Minibinder variants against a gammaproteobacterial diguanylate cyclase

Target sequence: MPTMTTTGEISMSPISNSGNLVPLFEENTFDETPMDVSHLLQLSNQLQTSLDIESILTEFSENIQSIVTHGHLSYEHEEQEIAFSVGKNARHKVSYRLTVNDEILGTLLISRRRKFKAEECRQLENLLCTLLYPLRNALLYHSALSAAHKDPLTGIGNRAALNEVLDREIELAQRHQRPLGMIVIDIDHFKSINDTYGHSIGDCLLKAMANCADNTIRLSDQLFRYGGEEFVVLLPETDGKGVKRLADRIRRNVAEMDCACEGKHIKMTASFGVATLRKDEDGKALFARADQALYQAKKDGRNCTRIAK

Starting binder: MLIKIIDEEGNISYVDSDDVKVLSTQEALWDGERISVVVLRAKSGKYYALLPDGRVVPFDPSKRR

The two are predicted to dock like this:
């Protein structure tokens, strides 16, 4: 059987505490939708109790089952990189692009083995109205949390993100008796680069450093901007030899990189300190050892890697 | 159950949910902001709208700005 997809758009604005409601277009007739108004009100109240997107979508899916049966619900928000799915995808789909006053809230899709009736689509549209404000609030909350953990220039994790992730990775490594590596990186002579070329070119080099490191590390590794010109990489399940090999690969890639910034071609190098987690060591101590190794790399002529003891 | 109605002045009244039918959605302006509402009709012939924040307000689908 051919797959059928129905796409709709429901648009919402922020609602003030007071105001007048005026129809956008004159409407003389309305179709009745067989639906209990008390169910809509109960669902609306229930969905407003959470800022957790997965909880909101799960509650929505469960509460609408008696009205619009479905075996699968999925939701995607491309910009915030959120995806949610429950159940198993099926042949017949209806899909809605959700908006509030031109702000895109993502796309919601439900599917099942049987076709959706026109009446069920009208019921779903009424139900979706109750979802939009709770979903928008949850997205705003999620965005604020994400911004608190990302470096605005490079898009990688910031210092706050490192501090949170490091504690978790140490706990996991010690519980499972697996190695954990750390690399601390500092761009050589970065102040001199800024003094010579200006901060706009310095910012371009920071982006280039972040991209180069990110393209060199594995998917399981995590990259952070710790300070102005300082970067940190965390390497799960990686022993000291593996940490040094990755650090040297990043170092060589940075040194070989030709940074095209504002029509200029700029070369840079960086210095590297590496350490591996010791038994019963906390994050501060691990970082301090890697940082001391970095200090030694700078004293030894820069553009080199040093291993903490 | 009783549906709480809040008018534009903040006055509160109630309508029995058994006396209210759900119609379809409609695009509307709330103080110039575009929103979608669920249109409701009571047996009295009065119209209401369910706002996306869960409030129920009086509504006149024939009235423009």
């Amino acid at each position: 059987m051919p797959t059928m997809t129905t796409t709709g758009e429901i648009s919402m604005s922020p609602i003030s505490n007071s105001g007048n409601l005026v129809p956008l277009f004159e409407e003389n007739t309305f179709d009745e939708t067989p639906m209990d108004v008390s169910h809509l009100l109960q669902l609306s109240n229930q969905l407003q109790t959470s800022l957790d997107i997965e909880s909101i979508l799960t509650e929505f899916s469960e509460n609408i089952q008696s009205i619009v049966t479905h075996g699968h619900l999925s939701y995607e928000h491309e910009e915030q990189e959120i995806a949610f799915s429950v159940g198993k995808n099926a042949r017949h789909k209806v899909s809605y692009r959700l908006t509030v006053n031109d702000e895109i809230l993502g796309t919601l899709l439900i599917s099942r083995r049987r076709k959706f009736k026109a009446e069920e689509c009208r019921q779903l549209e009424n139900l979706l109205c109750t979802l939009l404000y709770p979903l928008r609030n949850a997205l705003l909350y999620h965005s604020a949390l994400s911004a608190a953990h990302k470096d605005p220039l490079t898009g990688i994790g910031n210092r706050a993100a490192l501090n949170e992730v490091l504690d978790r990775e140490i706990e996991l490594a010690q519980r499972h008796q697996r190695p954990l590596g750390m690399i601390v990186i500092d761009i050589d002579h970065f102040k001199s680069i800024n003094d010579t070329y200006g901060h706009s070119i310095g910012d371009c080099l920071l982006k280039a450093m972040a991209n180069c490191a990110d393209n060199t590390i594995r998917l399981s590794d995590q990259l952070f901007r710790y300070g102005g010109e300082e970067f940190v990489v965390l390497l799960p399940e990686t022993d000291g030899k593996g940490v040094k090999r990755l650090a040297d690969r990043i170092r060589r890639n940075v040194a070989e990189m030709d940074c095209a910034c504002e029509g200029k071609h700029i070369k840079m190098t960086a210095s590297f300190g590496v350490a591996t987690l010791r038994k019963d060591e906390d994050g501060k101590a691990l970082f301090a050892r890697a940082d001391q190794a970095l200090y030694q790399a700078k004293k030894d002529g820069r553009n080199c890697t040093r291993i903490a003891k | 159950m009783l549906i709480k109605i809040i008018d534009e002045e903040g006055n509160i009244s109630y309508v029995d949910s058994d006396d209210v039918k759900v119609l379809s959605t409609q695009e509307a302006l709330w103080d110039g902001e575009r929103i979608s509402v669920v249109v409701l009709r009571a047996k009295s012939g009065k119209y209401y709208a369910l706002l996306p924040d869960g409030r129920v307000v009086p509504f006149d689908p024939s009235k423009r700005r």

All structures and binding effects here were computational predictions, not experimental measurements.

1. V22F and A28Q changed two residues in one binder strand. V22 had paired its backbone with target T33 and nestled against target M35, V37 and L40, while A28 touched target L21. The predicted complex was far looser than with the starting design, which remained the parent. No reliable pose emerged; either larger side chain may have crowded its site.

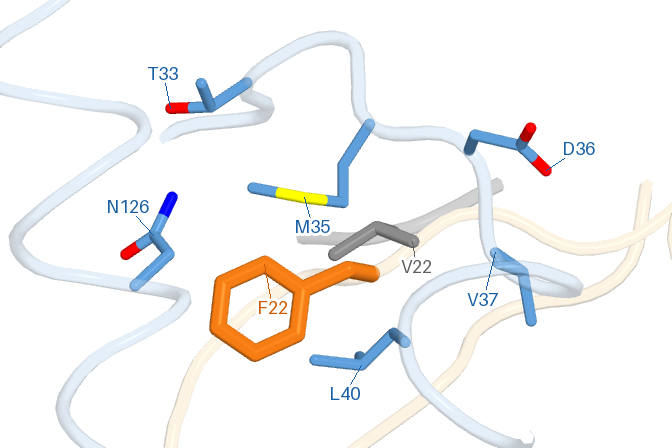
V22F near target T33, M35, V37 and L40, with the old side chain gray, the new one orange and target residues blue. Here and below, any dashes link polar atoms that lie close in one sampled model; the text goes by what most predictions agree on, which may be fewer bonds.

2. V20A and P52A replaced residues that had rested on target V37 and on target M12, I15 and Y133, respectively. The variant was predicted to bind far more weakly than the parent. Its placement was uncertain, perhaps because both mutations trimmed hydrophobic contact.

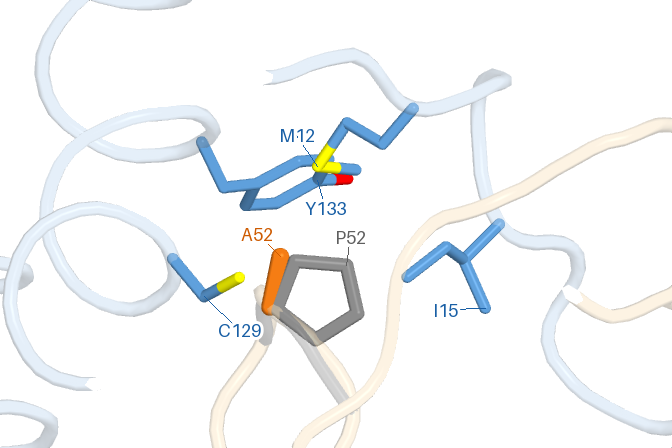
P52A near target M12, I15 and Y133.

3. L23G and V39W both altered residues touching target F30; L23 had also contacted target E32 and hydrogen-bonded through its backbone to target T33 and N126. The variant gained predicted affinity and became the parent. G23 kept the backbone bonds, W39 spread over target N28, T29 and F30, and binder K21 took over from R41 in a salt bridge with target E32. Removing the leucine may have made room for the broad indole against this loop, though neither mutation was tested alone.

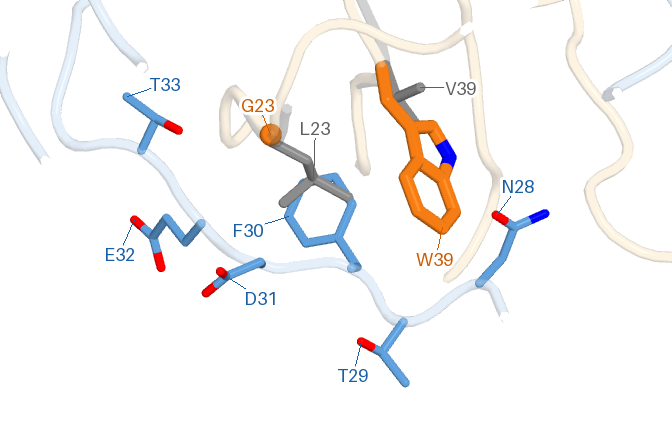
L23G and V39W beside the target loop from N28 to T33.

4. E33S and F59V shortened a glutamate that had grazed target S13, P14 and N101 and a phenylalanine lying on target L21 and P23. The modelled grip was looser than the parent's. S33 made no lasting contact, and V59 touched target P23 and F25 but not L21. Lost aromatic cover of that leucine was a plausible cause.

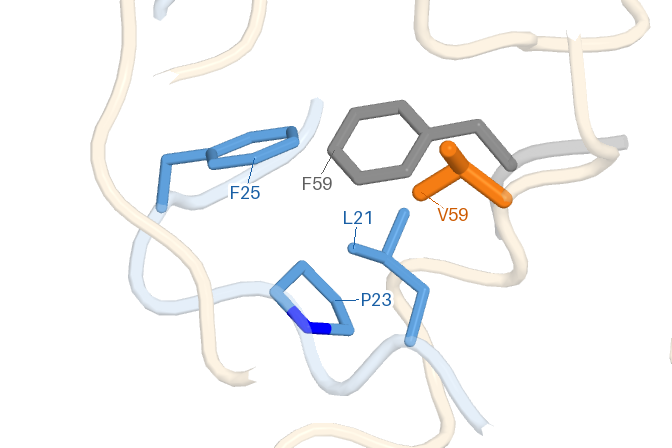
F59V near target L21, P23 and F25.

5. E8K, D53S and R55E came together. E8 had skimmed target S18 to N20, D53 had touched target I15 and Y133 with a backbone bond to Q48, and R55 had bonded to the target S16 backbone. The models suggested tighter binding, and all three mutations were carried forward. K8 settled against target N20, S53 kept Q48 and Y133, and E55 had no stable partner. A neutral serine may have suited the surface near Y133 better than a carboxylate, but the contacts did not clearly explain the gain.

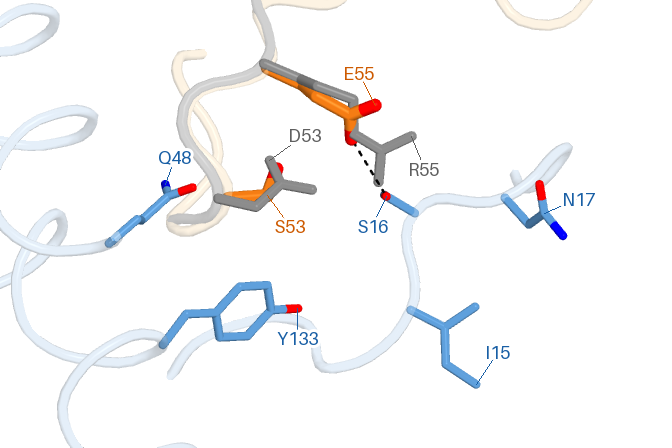
D53S and R55E near target I15, S16, Q48 and Y133.

6. E33M, I35F and V56I altered residues that had met target P14 and N101, met target M12, S13 and L21, and brushed target L41, respectively. They made a much poorer predicted binder than the parent. F35 added target I15 and I56 leaned on target L41, but M33 lost P14, and the backbone bonds from binder G23 to target T33 and binder R34 to target N101 disappeared. The added bulk may have displaced the binder's strands.

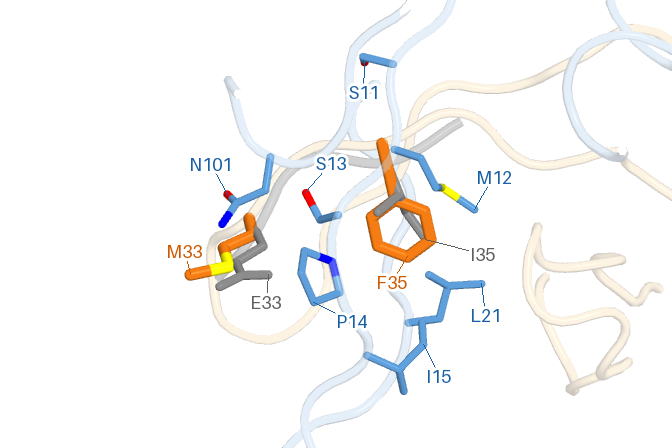
I35F and E33M near target M12, S13, P14, I15, L21 and N101.

7. L29Y and I35V came next. L29 had paired its backbone with target V22 and touched target L24, and I35 lay against target M12, S13 and L21. The predicted complex was about as tight as the parent's, and the parent was kept. Y29 preserved the leucine's interactions, while V35 no longer held the target steadily, suggesting that the isoleucine's contacts were dispensable here.

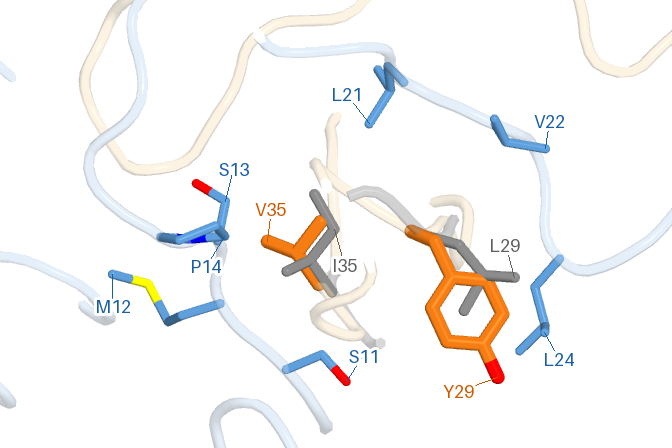
L29Y and I35V near target M12, S13, L21, V22 and L24.

8. S36K and R41S replaced a serine hydrogen-bonded to the target S11 backbone and an arginine lying on target F30. Computed binding was on par with the parent, which stayed. K36 lost the S11 bonds and only grazed target C129 and L132, while S41 still met F30. Neither original side chain appeared essential.

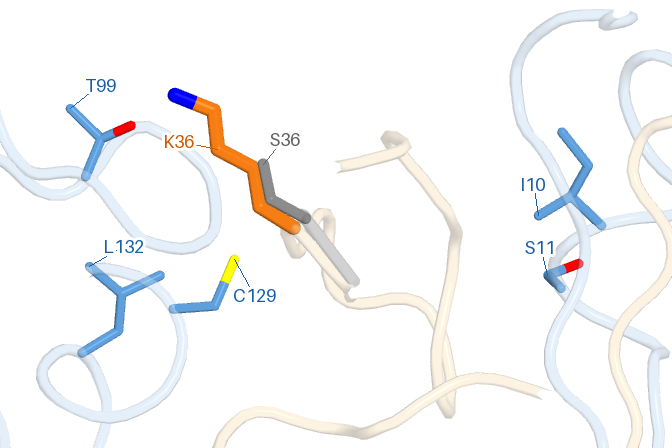
S36K near target S11, C129 and L132.

9. K8A, V22F and D60N changed the lysine on target N20, the valine among target M35, V37 and L40, and an aspartate at the fringe of target P23. The variant was expected to lose much of the parent's affinity. It had no dependable pose. V22F was shared with variant 1, which pointed to a site too small for a ring, without proving it.

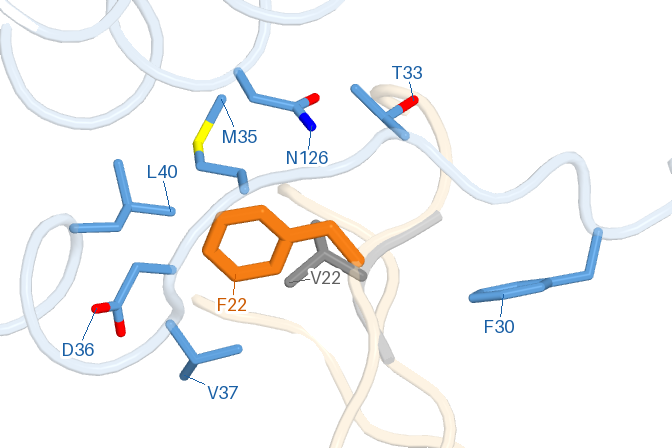
V22F near target F30, M35, V37 and L40.

10. L29Q, R41Y and E55R replaced the leucine on target L24, the arginine on target F30 and a glutamate with no regular partner. The predicted grip was about the same as before, and the parent was retained. Q29 lost L24 but kept its backbone pairing with target V22, Y41 touched F30, and R55 skimmed target N17 to G19. Position 29 seemed to contribute mainly through its backbone, and the charge at 55 seemed to matter little.

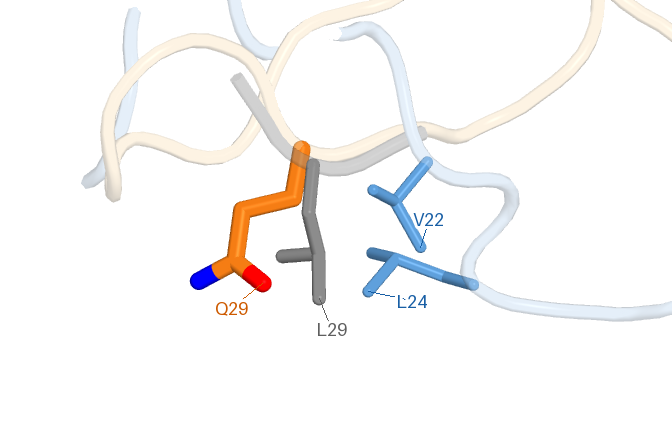
L29Q near target V22 and L24.

11. T25H, V38G and S53Y were combined. T25 had made a backbone bond to target N126, V38 had covered target N126 and C129, and S53 had met target Q48 and Y133. The modelled complex indicated far looser binding. H25 and Y53 formed new hydrogen bonds to target E125 and N137, respectively, but G38 hardly reached N126, and binder G23 lost its bond to target T33. Glycine probably left a gap against the target helix and may have weakened its own strand.

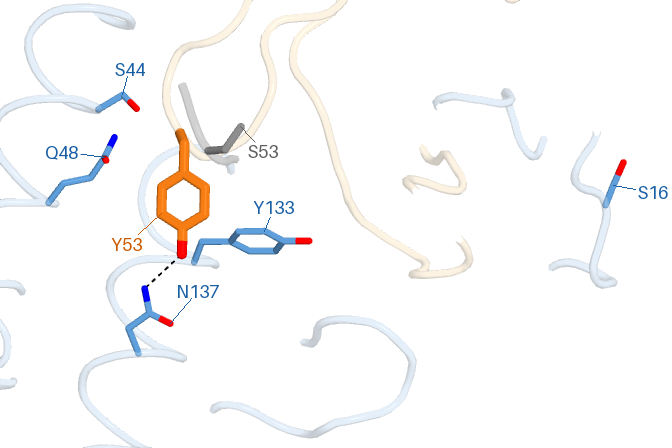
S53Y near target Q48, Y133 and N137.

12. V22A and P61R changed the valine among target M35, V37 and L40 and a proline that had touched target P23 and paired its backbone with target E27. Relative to the parent, they made a poorer predicted binder. A22 kept target T33 and M35 but lost V37 and L40, and binder I3 and V20 also left target V37. R61 traded the proline's contacts for a bond to the target N28 backbone. Alanine probably underfilled the hydrophobic site, though the proline's loss could also have contributed.

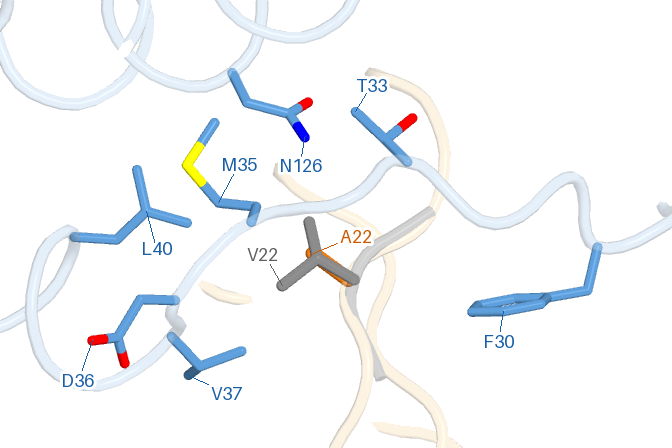
V22A near target T33, M35, V37 and L40.

13. K21G, G23I and L40I altered the lysine that met target F30 and E32, the glycine bonded to target T33 and N126, and a leucine on target V37. The predicted complex was far looser than the parent's. No convincing pose was found. G21 could not form the E32 salt bridge, and isoleucine may have crowded the space near binder W39.

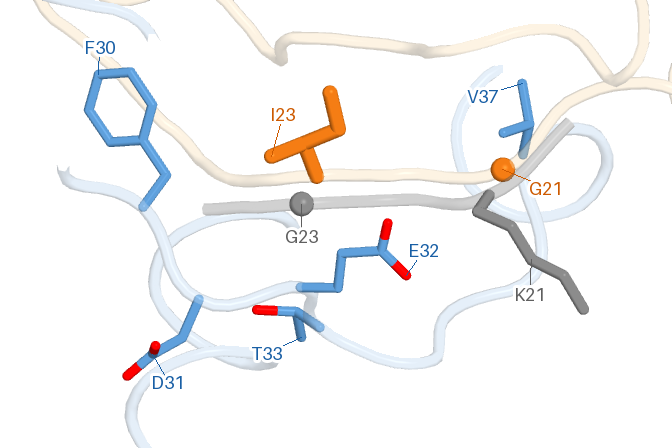
G23I and K21G near target F30, E32 and T33.

14. Y47T, L50Q and G54M replaced residues lying on target F30, lying on target L40, and just reaching target L41, S44 and Q48, respectively. The variant was predicted to bind much more weakly. Its pose was unresolved. Swapping large contact residues for smaller or more polar ones, or pushing methionine toward the target helix, could each have been responsible.

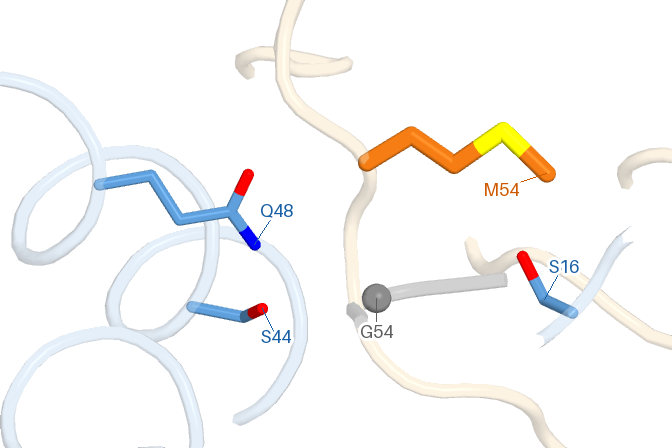
G54M, overlaid on the parent's pose, near target S16, S44 and Q48.

15. I35L and L40K changed the residue facing target M12, S13 and L21 and the one facing target V37. The variant lost a great deal of predicted affinity. The models did not settle on a pose. A charge against the nonpolar V37 patch was the likelier cause, although position 35, which had accepted valine, may have needed a β-branched residue.

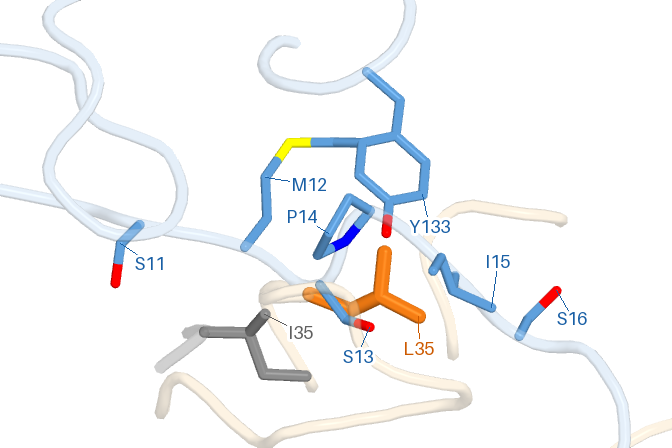
I35L, overlaid on the parent's pose, near target M12, S13 and I15.

16. A28G and V37R replaced two binder residues resting on target L21. The computed grip was far looser than before. G28 left L21 and only brushed target V22 and L24; R37 still reached L21, but binder R34 lost a backbone bond to target N101. Exchanging nonpolar cover for a gap and a charge probably suited that leucine poorly.

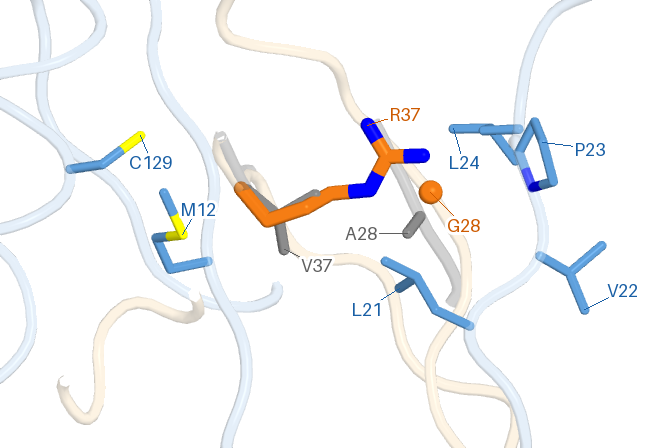
A28G and V37R near target L21, V22 and L24.

17. G23V and V57K changed the glycine bonded to target T33 and N126 and another binder valine on target L21. The models suggested much looser binding than the parent's. No trustworthy pose emerged. As in variants 13 and 16, a β-branched residue at 23 or a charge beside L21 could have been the cause.

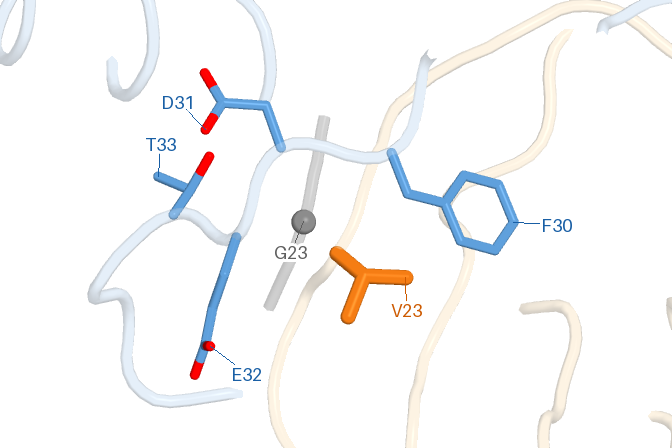
G23V near target F30, E32 and T33.

The best design was variant 5, carrying E8K, L23G, V39W, D53S and R55E, and it was predicted to bind far better than the start.

Final binder: MLIKIIDKEGNISYVDSDDVKVGSTQEALWDGERISVVWLRAKSGKYYALLPSGEVVPFDPSKRR

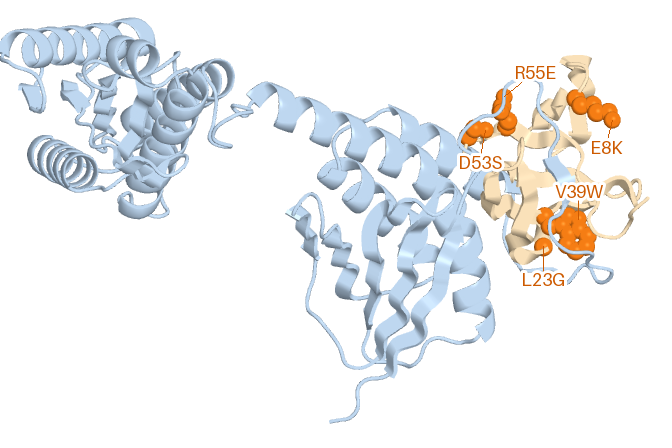
The final complex, with the target pale blue, the binder pale orange and side chains that differ from the start as orange spheres.

The predictions favored a binder strand making backbone bonds to target V22, L24, T33 and N126, supported by close nonpolar packing. Target L21 was best covered by binder A28, V37, V57 and F59. The patch of target M35, V37 and L40 favored valine at binder position 22, flanked by V20, L40 and L50. At the target F30 loop, the preferred arrangement was tryptophan at 39 with glycine at 23, alongside Y47 and the K21 salt bridge to target E32. Binder V38 covered target C129, and P52 with a small neutral residue at 53 suited target Y133. Binder positions 29, 36, 41 and 55 appeared tolerant.

Because mutations always came in groups, individual effects remained inferences. The predictions argued against lysine or arginine facing target L21 or V37, phenylalanine or alanine at binder 22, β-branched residues at 23, phenylalanine or leucine at 35, and stripping side chains from the hydrophobic contacts at 28, 38, 52 and 59.